Designing a minibinder for an AsnC family transcriptional regulator

The target is an AsnC family transcriptional regulator from an unclassified Thermofilum.

Target sequence: MLHVIEVRKPITAYLLATVRTGKEYETLELIRSMKGVKEALITYGLWDLVVKIEVDNLTELDKIISDIRGIEWIERTTTLIGV

Starting binder, the first reference: SEEEEKREIRRLRQQIENYRTLVEIFKKVDDPEAKKLVKKAEEVLDEDEEDVEGLLEMVKKLFKYVMKIFDIAVEVAKKKEQ

Predicted starting complex, target first:
Amino acid sequence: MLHVIEVRKPITAYLLATVRTGKEYETLELIRSMKGVKEALITYGLWDLVVKIEVDNLTELDKIISDIRGIEWIERTTTLIGV
Amino acid sequence: SEEEEKREIRRLRQQIENYRTLVEIFKKVDDPEAKKLVKKAEEVLDEDEEDVEGLLEMVKKLFKYVMKIFDIAVEVAKKKEQ
């Protein structure tokens, strides 16, 4: 089982974020324009946004997470990575 | 490798708690199939696993349910925009 049977499978991750009150839709619009973002939802509860990310590798995942964290109105994030 | 195992157990438990917070949000999705999937995810969250193998299996199940529920939530949101 040395072979890379799973080579080139995309990585799916869900980013959970809190957003500055009143900036939810503006933040959603910025996030939806980003490469690698498949879908995003405004939610209510402990998190304000749930973002589905699909990228080819962990380097791309790290970049998009960093870019999202750099948005002015993002307060907290955590990420769930698919296995 | 016992220190590596302890670190992995902590990581997986932390990940499971993040899944719990997301499942709580998904309870609000107004769709019968989503409600069924949420109940299944809650059953996984109630499993009593203590080692890496068991915790990893919980995470794999939760991810699969979250994927399905998220896709339903997107479709519900799109219909409200119409």

Every structure and outcome here is computed, and none comes from a binding experiment.

1. How does the binder fare with Y19->L + F63->Y + A73->G + A77->G? It ranks far worse. In binder helix 3, F63 lies against target T12, Y14, I81 and G82, whereas Y63 reaches only V83. In helix 1, residue 19 trades target L80 for V83, and binder T21 loses target L46 and W47. The glycines may also loosen helix 3, but no single mutation can be blamed.

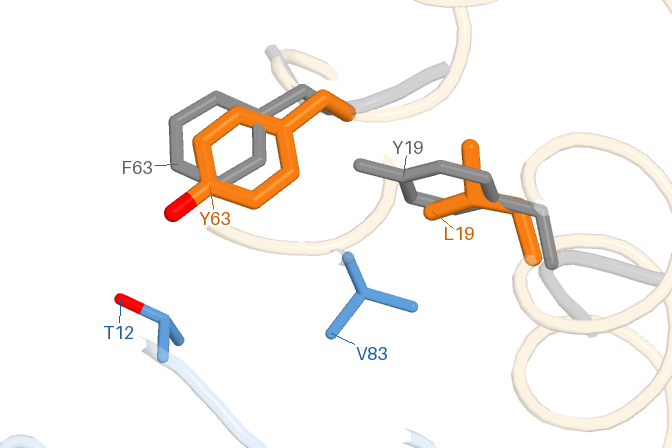
F63->Y and Y19->L near target T12 and V83, with the old binder laid onto the new pose, old side chains gray, new ones orange and target residues blue. These views use one predicted model apiece and draw its polar contacts as dashes; some don't hold up in repeat predictions, and the text doesn't count them.

2. What does Q15->F + T21->L + I25->F + K60->M do? Predicted affinity falls sharply. In binder helix 1, L21 keeps target L46 but cannot make threonine's hydrogen bond to W47, and F25 keeps target T43 while losing W47. F15 only grazes the target, and M60 meets target V83 as lysine does. Losing hold of the W47 loop is a plausible cause.

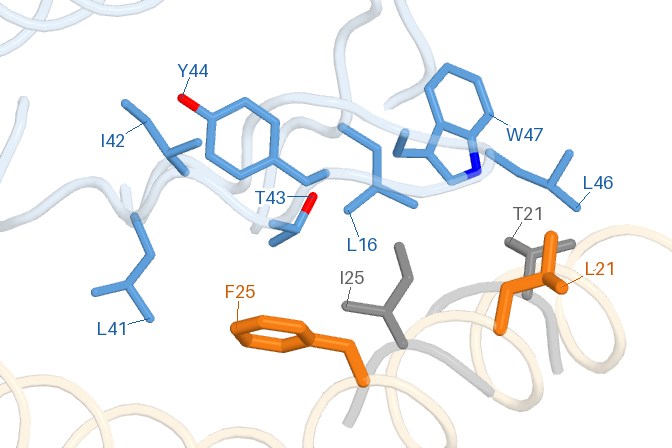
I25->F and T21->L beside target T43, L46 and W47.

3. Does L22->M, in binder helix 1, help or hurt? The calculation disfavors it. Leucine rests on target L16 and V50, and methionine adds Y14 and L80. However, binder N18 loses its hydrogen bond to target T78, and binder T21 loses target L46 and W47. The longer side chain seems to gain its contacts at its neighbors' expense.

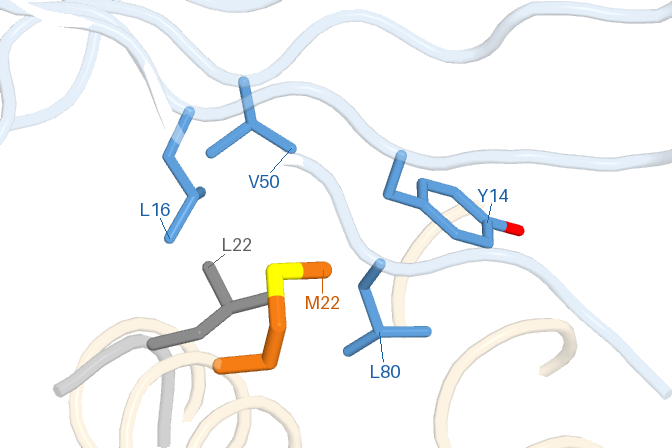
L22->M among target Y14, L16, V50 and L80.

4. Where does Y19->G + F63->Y + A73->F + A77->S rank? It ranks worse than the reference. This time binder Y63 stays in place and hydrogen-bonds to target T12, while F73 reaches target L41, T43 and V50. Against that, G19 nearly loses target L80, binder T21 leaves the W47 loop, and binder L22 loses target V50. The losses along helix 1 may outweigh the gains.

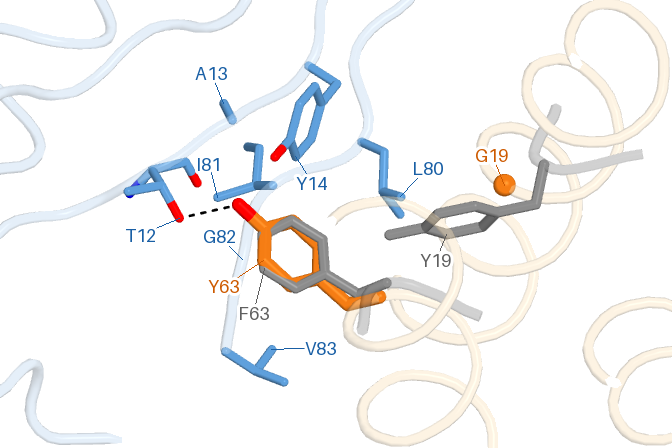
F63->Y and Y19->G near target T12, Y14, L80 and I81.

5. What follows from M67->L, in binder helix 3? The predicted effect is strongly negative. Methionine lies against target Y14, but leucine only brushes T12, Y14 and K52, and binder F63 loses target I81. Both side chains are hydrophobic, so shape probably matters: a flexible, unbranched chain may reach the ring where a shorter, branched one cannot.

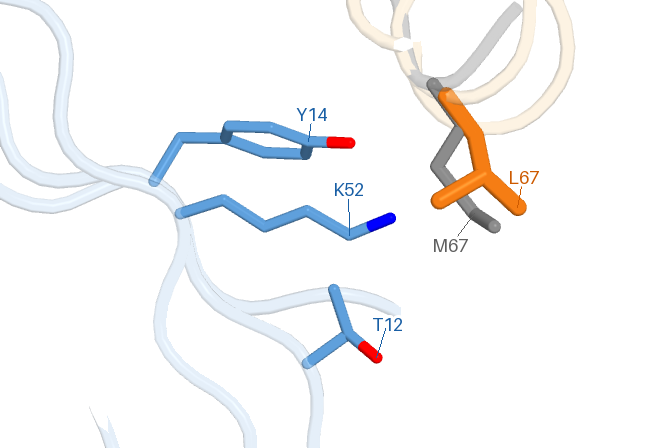
M67->L near target T12, Y14 and K52.

6. What happens when K78->E reverses a charge in binder helix 3? Predicted affinity falls. Lysine makes only marginal contact with target E39, but glutamate puts a negative charge close to that acidic residue. Repulsion is the likely explanation, even at the edge of the interface.

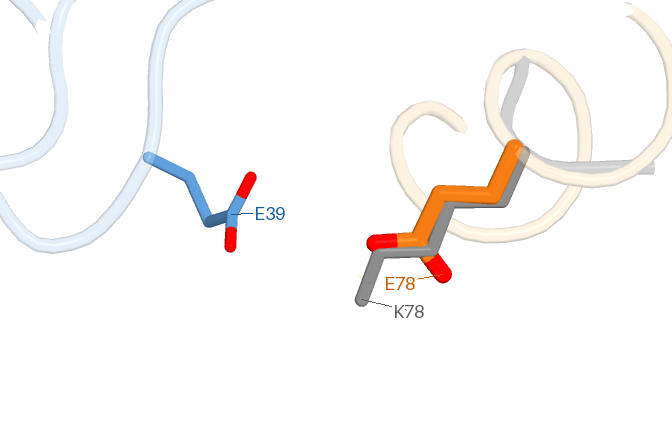
K78->E beside target E39.

7. How is L22->M + I25->V + K28->I + F70->Y judged? It is strongly disfavored by the calculation. Binder Y70 keeps phenylalanine's contacts and adds a hydrogen bond to the backbone of target E39. V25 retains target T43 and W47, and I28 gains T43 and Y44. Yet binder T21 loses target L46 and its hydrogen bond to W47, as with L22->M alone, so M22 may account for part of the drop.

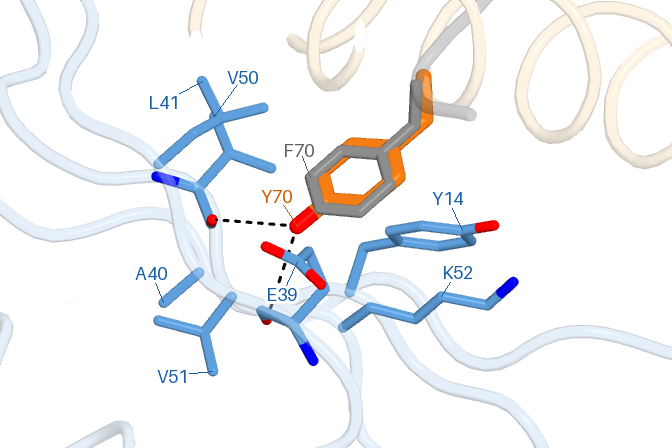
F70->Y among target Y14, E39, L41, V50 and K52.

8. What is the effect of T21->E + K28->S + M67->L + V74->L? The design ranks much worse. Binder E21 still hydrogen-bonds to target W47 but gives up L46, and S28 loses lysine's faint contact with target Y44. In helix 3, L74 keeps target E39 but loses L41, and L67 again slips from target Y14. M67->L is costly alone, so the other mutations' shares are unclear.

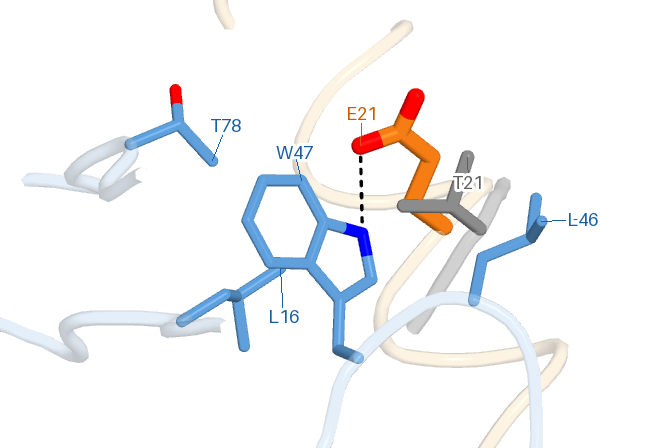
T21->E near target L16, L46, W47 and T78.

9. What comes of F63->N, in binder helix 3? Predicted affinity drops steeply. The phenyl ring covers target T12, Y14, I81 and G82, while the small, polar asparagine hardly reaches Y14 and G82. Binder T21 also loses the W47 loop, and a new salt bridge from binder E81 to target R32 does not compensate. The ring probably helps seat the whole binder.

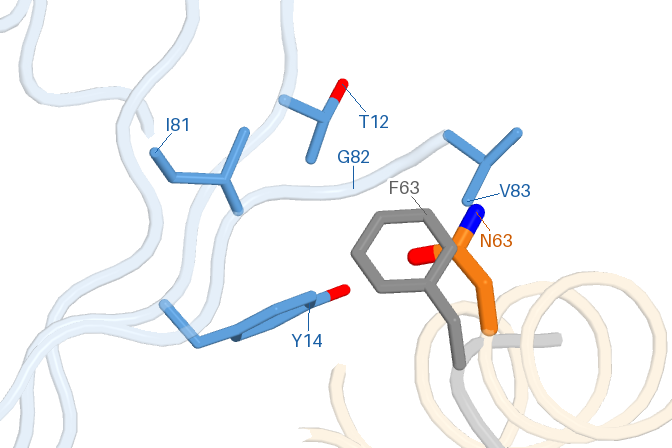
F63->N near target T12, Y14, I81 and G82.

10. Does V74->H, in binder helix 3, raise or lower the ranking? The design ranks far worse. Histidine meets target E39 and L41 just as valine does, so local contacts do not explain this. Farther away, binder T21 loses target L46 and W47, and binder L22 loses target L16. The bulkier ring may shift how the binder sits.

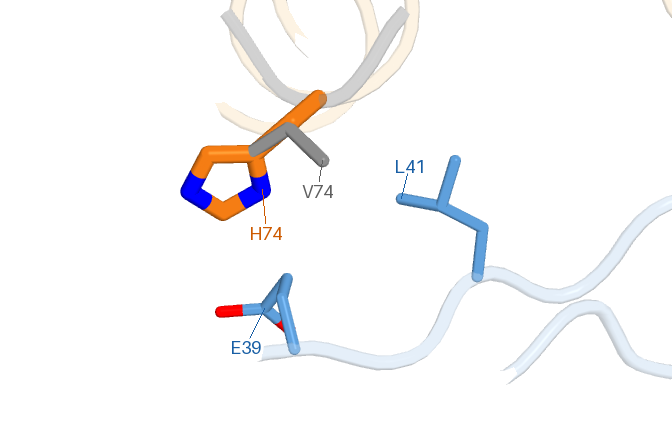
V74->H beside target E39 and L41.

11. What does the calculation make of N18->T, in binder helix 1? The predicted effect is positive, and this design becomes the reference. Threonine keeps contact with target L80 but loses asparagine's hydrogen bond to T78, and binder F63 loses target I81. The contacts do not explain the gain, though a compact, partly nonpolar side chain may suit the spot beside L80.

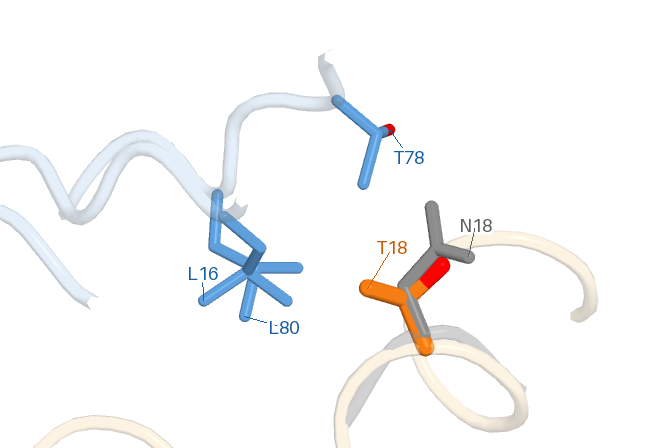
N18->T near target L16, T78 and L80.

12. How does A77->Q, in binder helix 3, compare with the reference? It ranks about the same and is not kept. Alanine scarcely reaches target L41, whereas the longer glutamine rests against it. The position evidently has room, but this added contact seems worth little on its own.

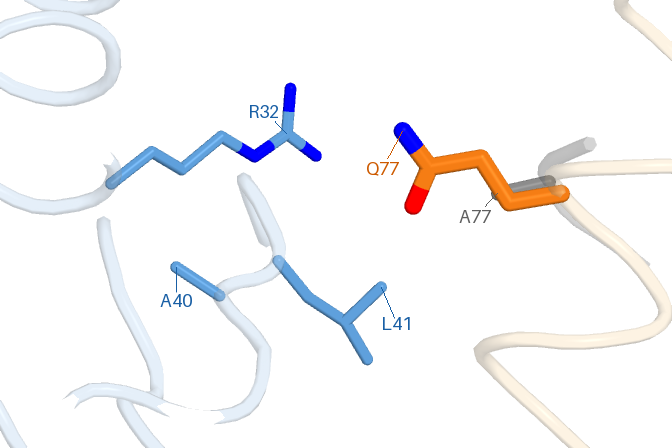
A77->Q near target R32, A40 and L41.

13. What changes with T18->V, in binder helix 1? Predicted affinity falls. Valine resembles threonine in shape, with a methyl replacing the hydroxyl. It keeps target L80 and adds T78, and binder F63 regains target I81, so the contacts do not account for the decline. Since threonine outranks both asparagine and valine, the site may prefer small size combined with some polarity.

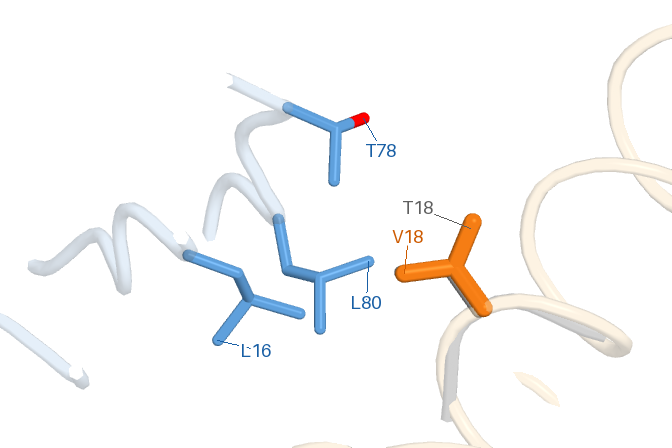
T18->V near target L16, T78 and L80.

14. What does E2->K do at the start of binder helix 1? The predicted effect is neutral, and the reference stands. Neither glutamate nor lysine makes a lasting contact with the target, which is probably why this charge reversal hardly registers.

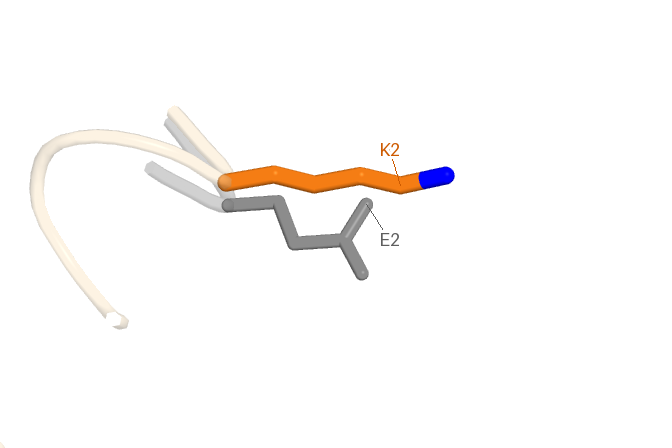
E2->K, with no target residue close enough to draw.

15. How does K78->R, in binder helix 3, turn out? Predicted affinity is essentially unchanged, so lysine stays. In the current reference, K78 forms a salt bridge with target E39, while arginine has no stable contact. Taken with K78->E, this suggests that avoiding a negative charge here matters more than making the bridge.

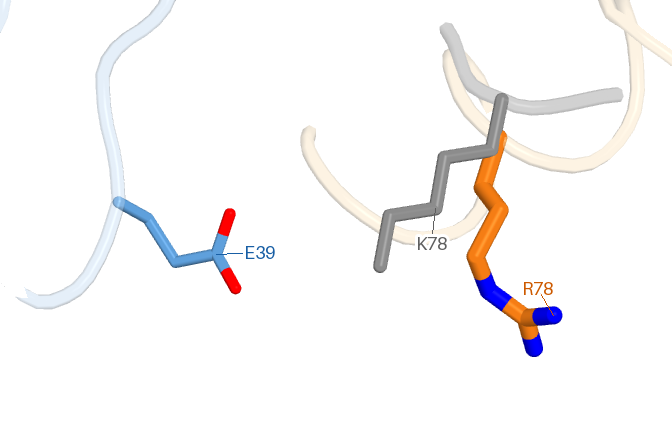
K78->R beside target E39.

16. What results from I25->L + F63->L + F70->Y + D71->I? The design ranks far worse, and the calculation cannot place it reliably, so its new contacts are unknown. In the reference, binder I25 meets target T43 and W47, binder F63 and F70 both meet target Y14, and binder D71 pairs with target K52. Removing a ring and that negative charge while altering the other contacts may be too much at once.

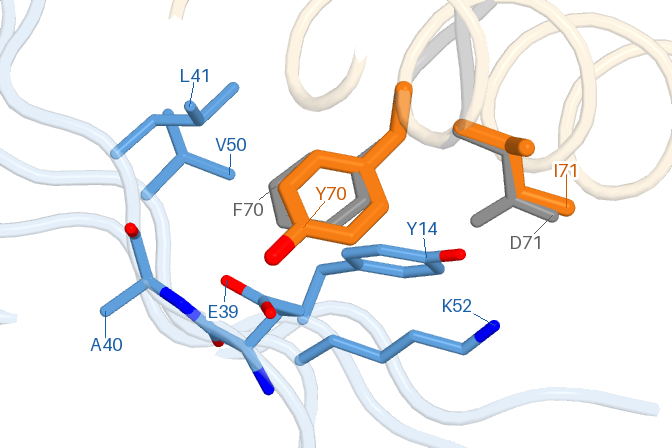
F70->Y and D71->I near target Y14, E39, L41 and K52, with the variant laid onto the earlier design's pose.

17. What does T21->L do by itself in binder helix 1? The predicted effect is large and negative. Threonine touches target L46 and hydrogen-bonds to W47; leucine leans on W47 but has neither interaction. A new hydrogen bond from binder K28 to the backbone of target Y44 does not make up for it. This loop appears to suit a small side chain offering both polar and nonpolar contact.

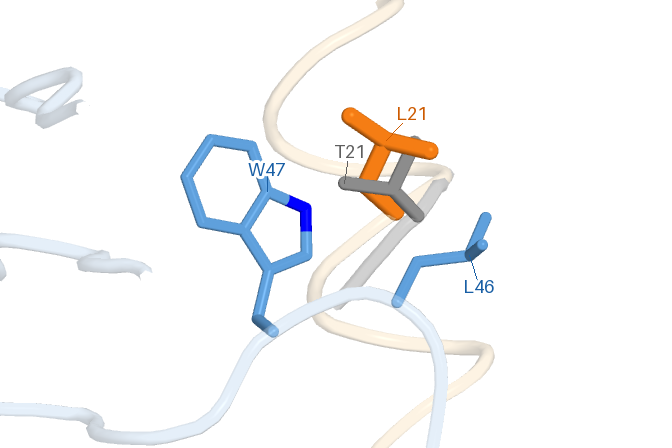
T21->L beside target L46 and W47.

18. How does E8->M + R11->F + K60->R + A77->Q fare? It is favored by the calculation and becomes the reference. In binder helix 1, E8 and R11 have no lasting target contact, but M8 meets target M1, V4 and I5, and F11 meets M1 and L2. Binder L56 also gains target I5. R60 keeps target V83, and Q77 reaches target L41, a change that is neutral alone. New hydrophobic contact with the target's N-terminus is the likeliest source of the gain, though no variant isolates it.

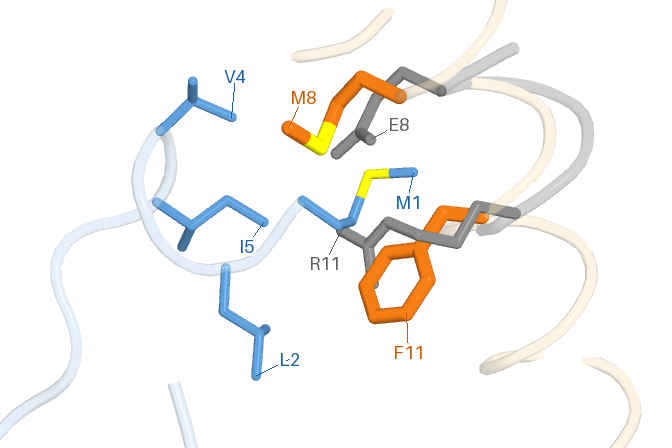
E8->M and R11->F against target M1, L2, V4 and I5.

The best design overall carries E8->M + R11->F + N18->T + K60->R + A77->Q. It ranks better than the start, and its interface is predicted with confidence.

Its sequence is: SEEEEKRMIRFLRQQIETYRTLVEIFKKVDDPEAKKLVKKAEEVLDEDEEDVEGLLEMVRKLFKYVMKIFDIAVEVQKKKEQ

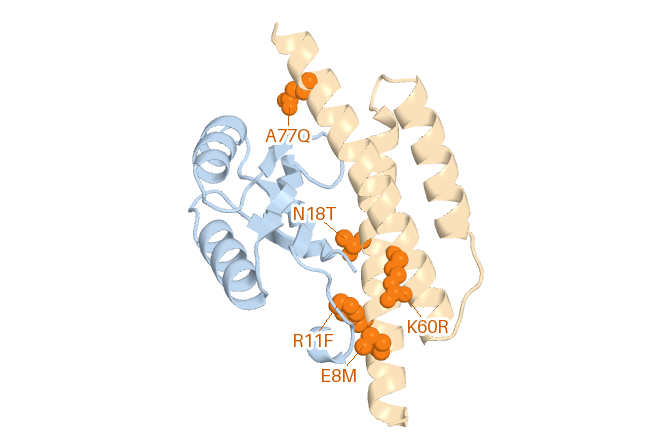
The whole final complex, with the target pale blue, the binder pale orange and side chains that differ from the start as orange spheres.

The predictions favor a binder that covers the target's largely hydrophobic strands while holding its W47 loop. In binder helix 1, that means threonine at 18 beside target L80, threonine at 21 for target L46 and W47, and leucine at 22 on target L16 and V50. Binder Y19 and I25 add contact with target L80 and the loop, respectively, though neither is tested alone. Hydrophobic side chains at binder 8 and 11, facing the target's N-terminus, are favored as part of a combined change.

In helix 3, the predictions favor phenylalanine at 63 by target T12, Y14 and G82, methionine over leucine at 67, and compact valine at 74 by target E39 and L41. The best design also retains F70 on the strands and D71 paired with target K52. Lysine and arginine serve about equally at binder 78.

The calculation disfavors a negative charge beside target E39, a small polar replacement for binder F63, and larger side chains at binder 21, 22 or 74. Added contacts alone are a poor guide, since several designs that gain them rank worse, often while binder T21 loses its hold on the W47 loop.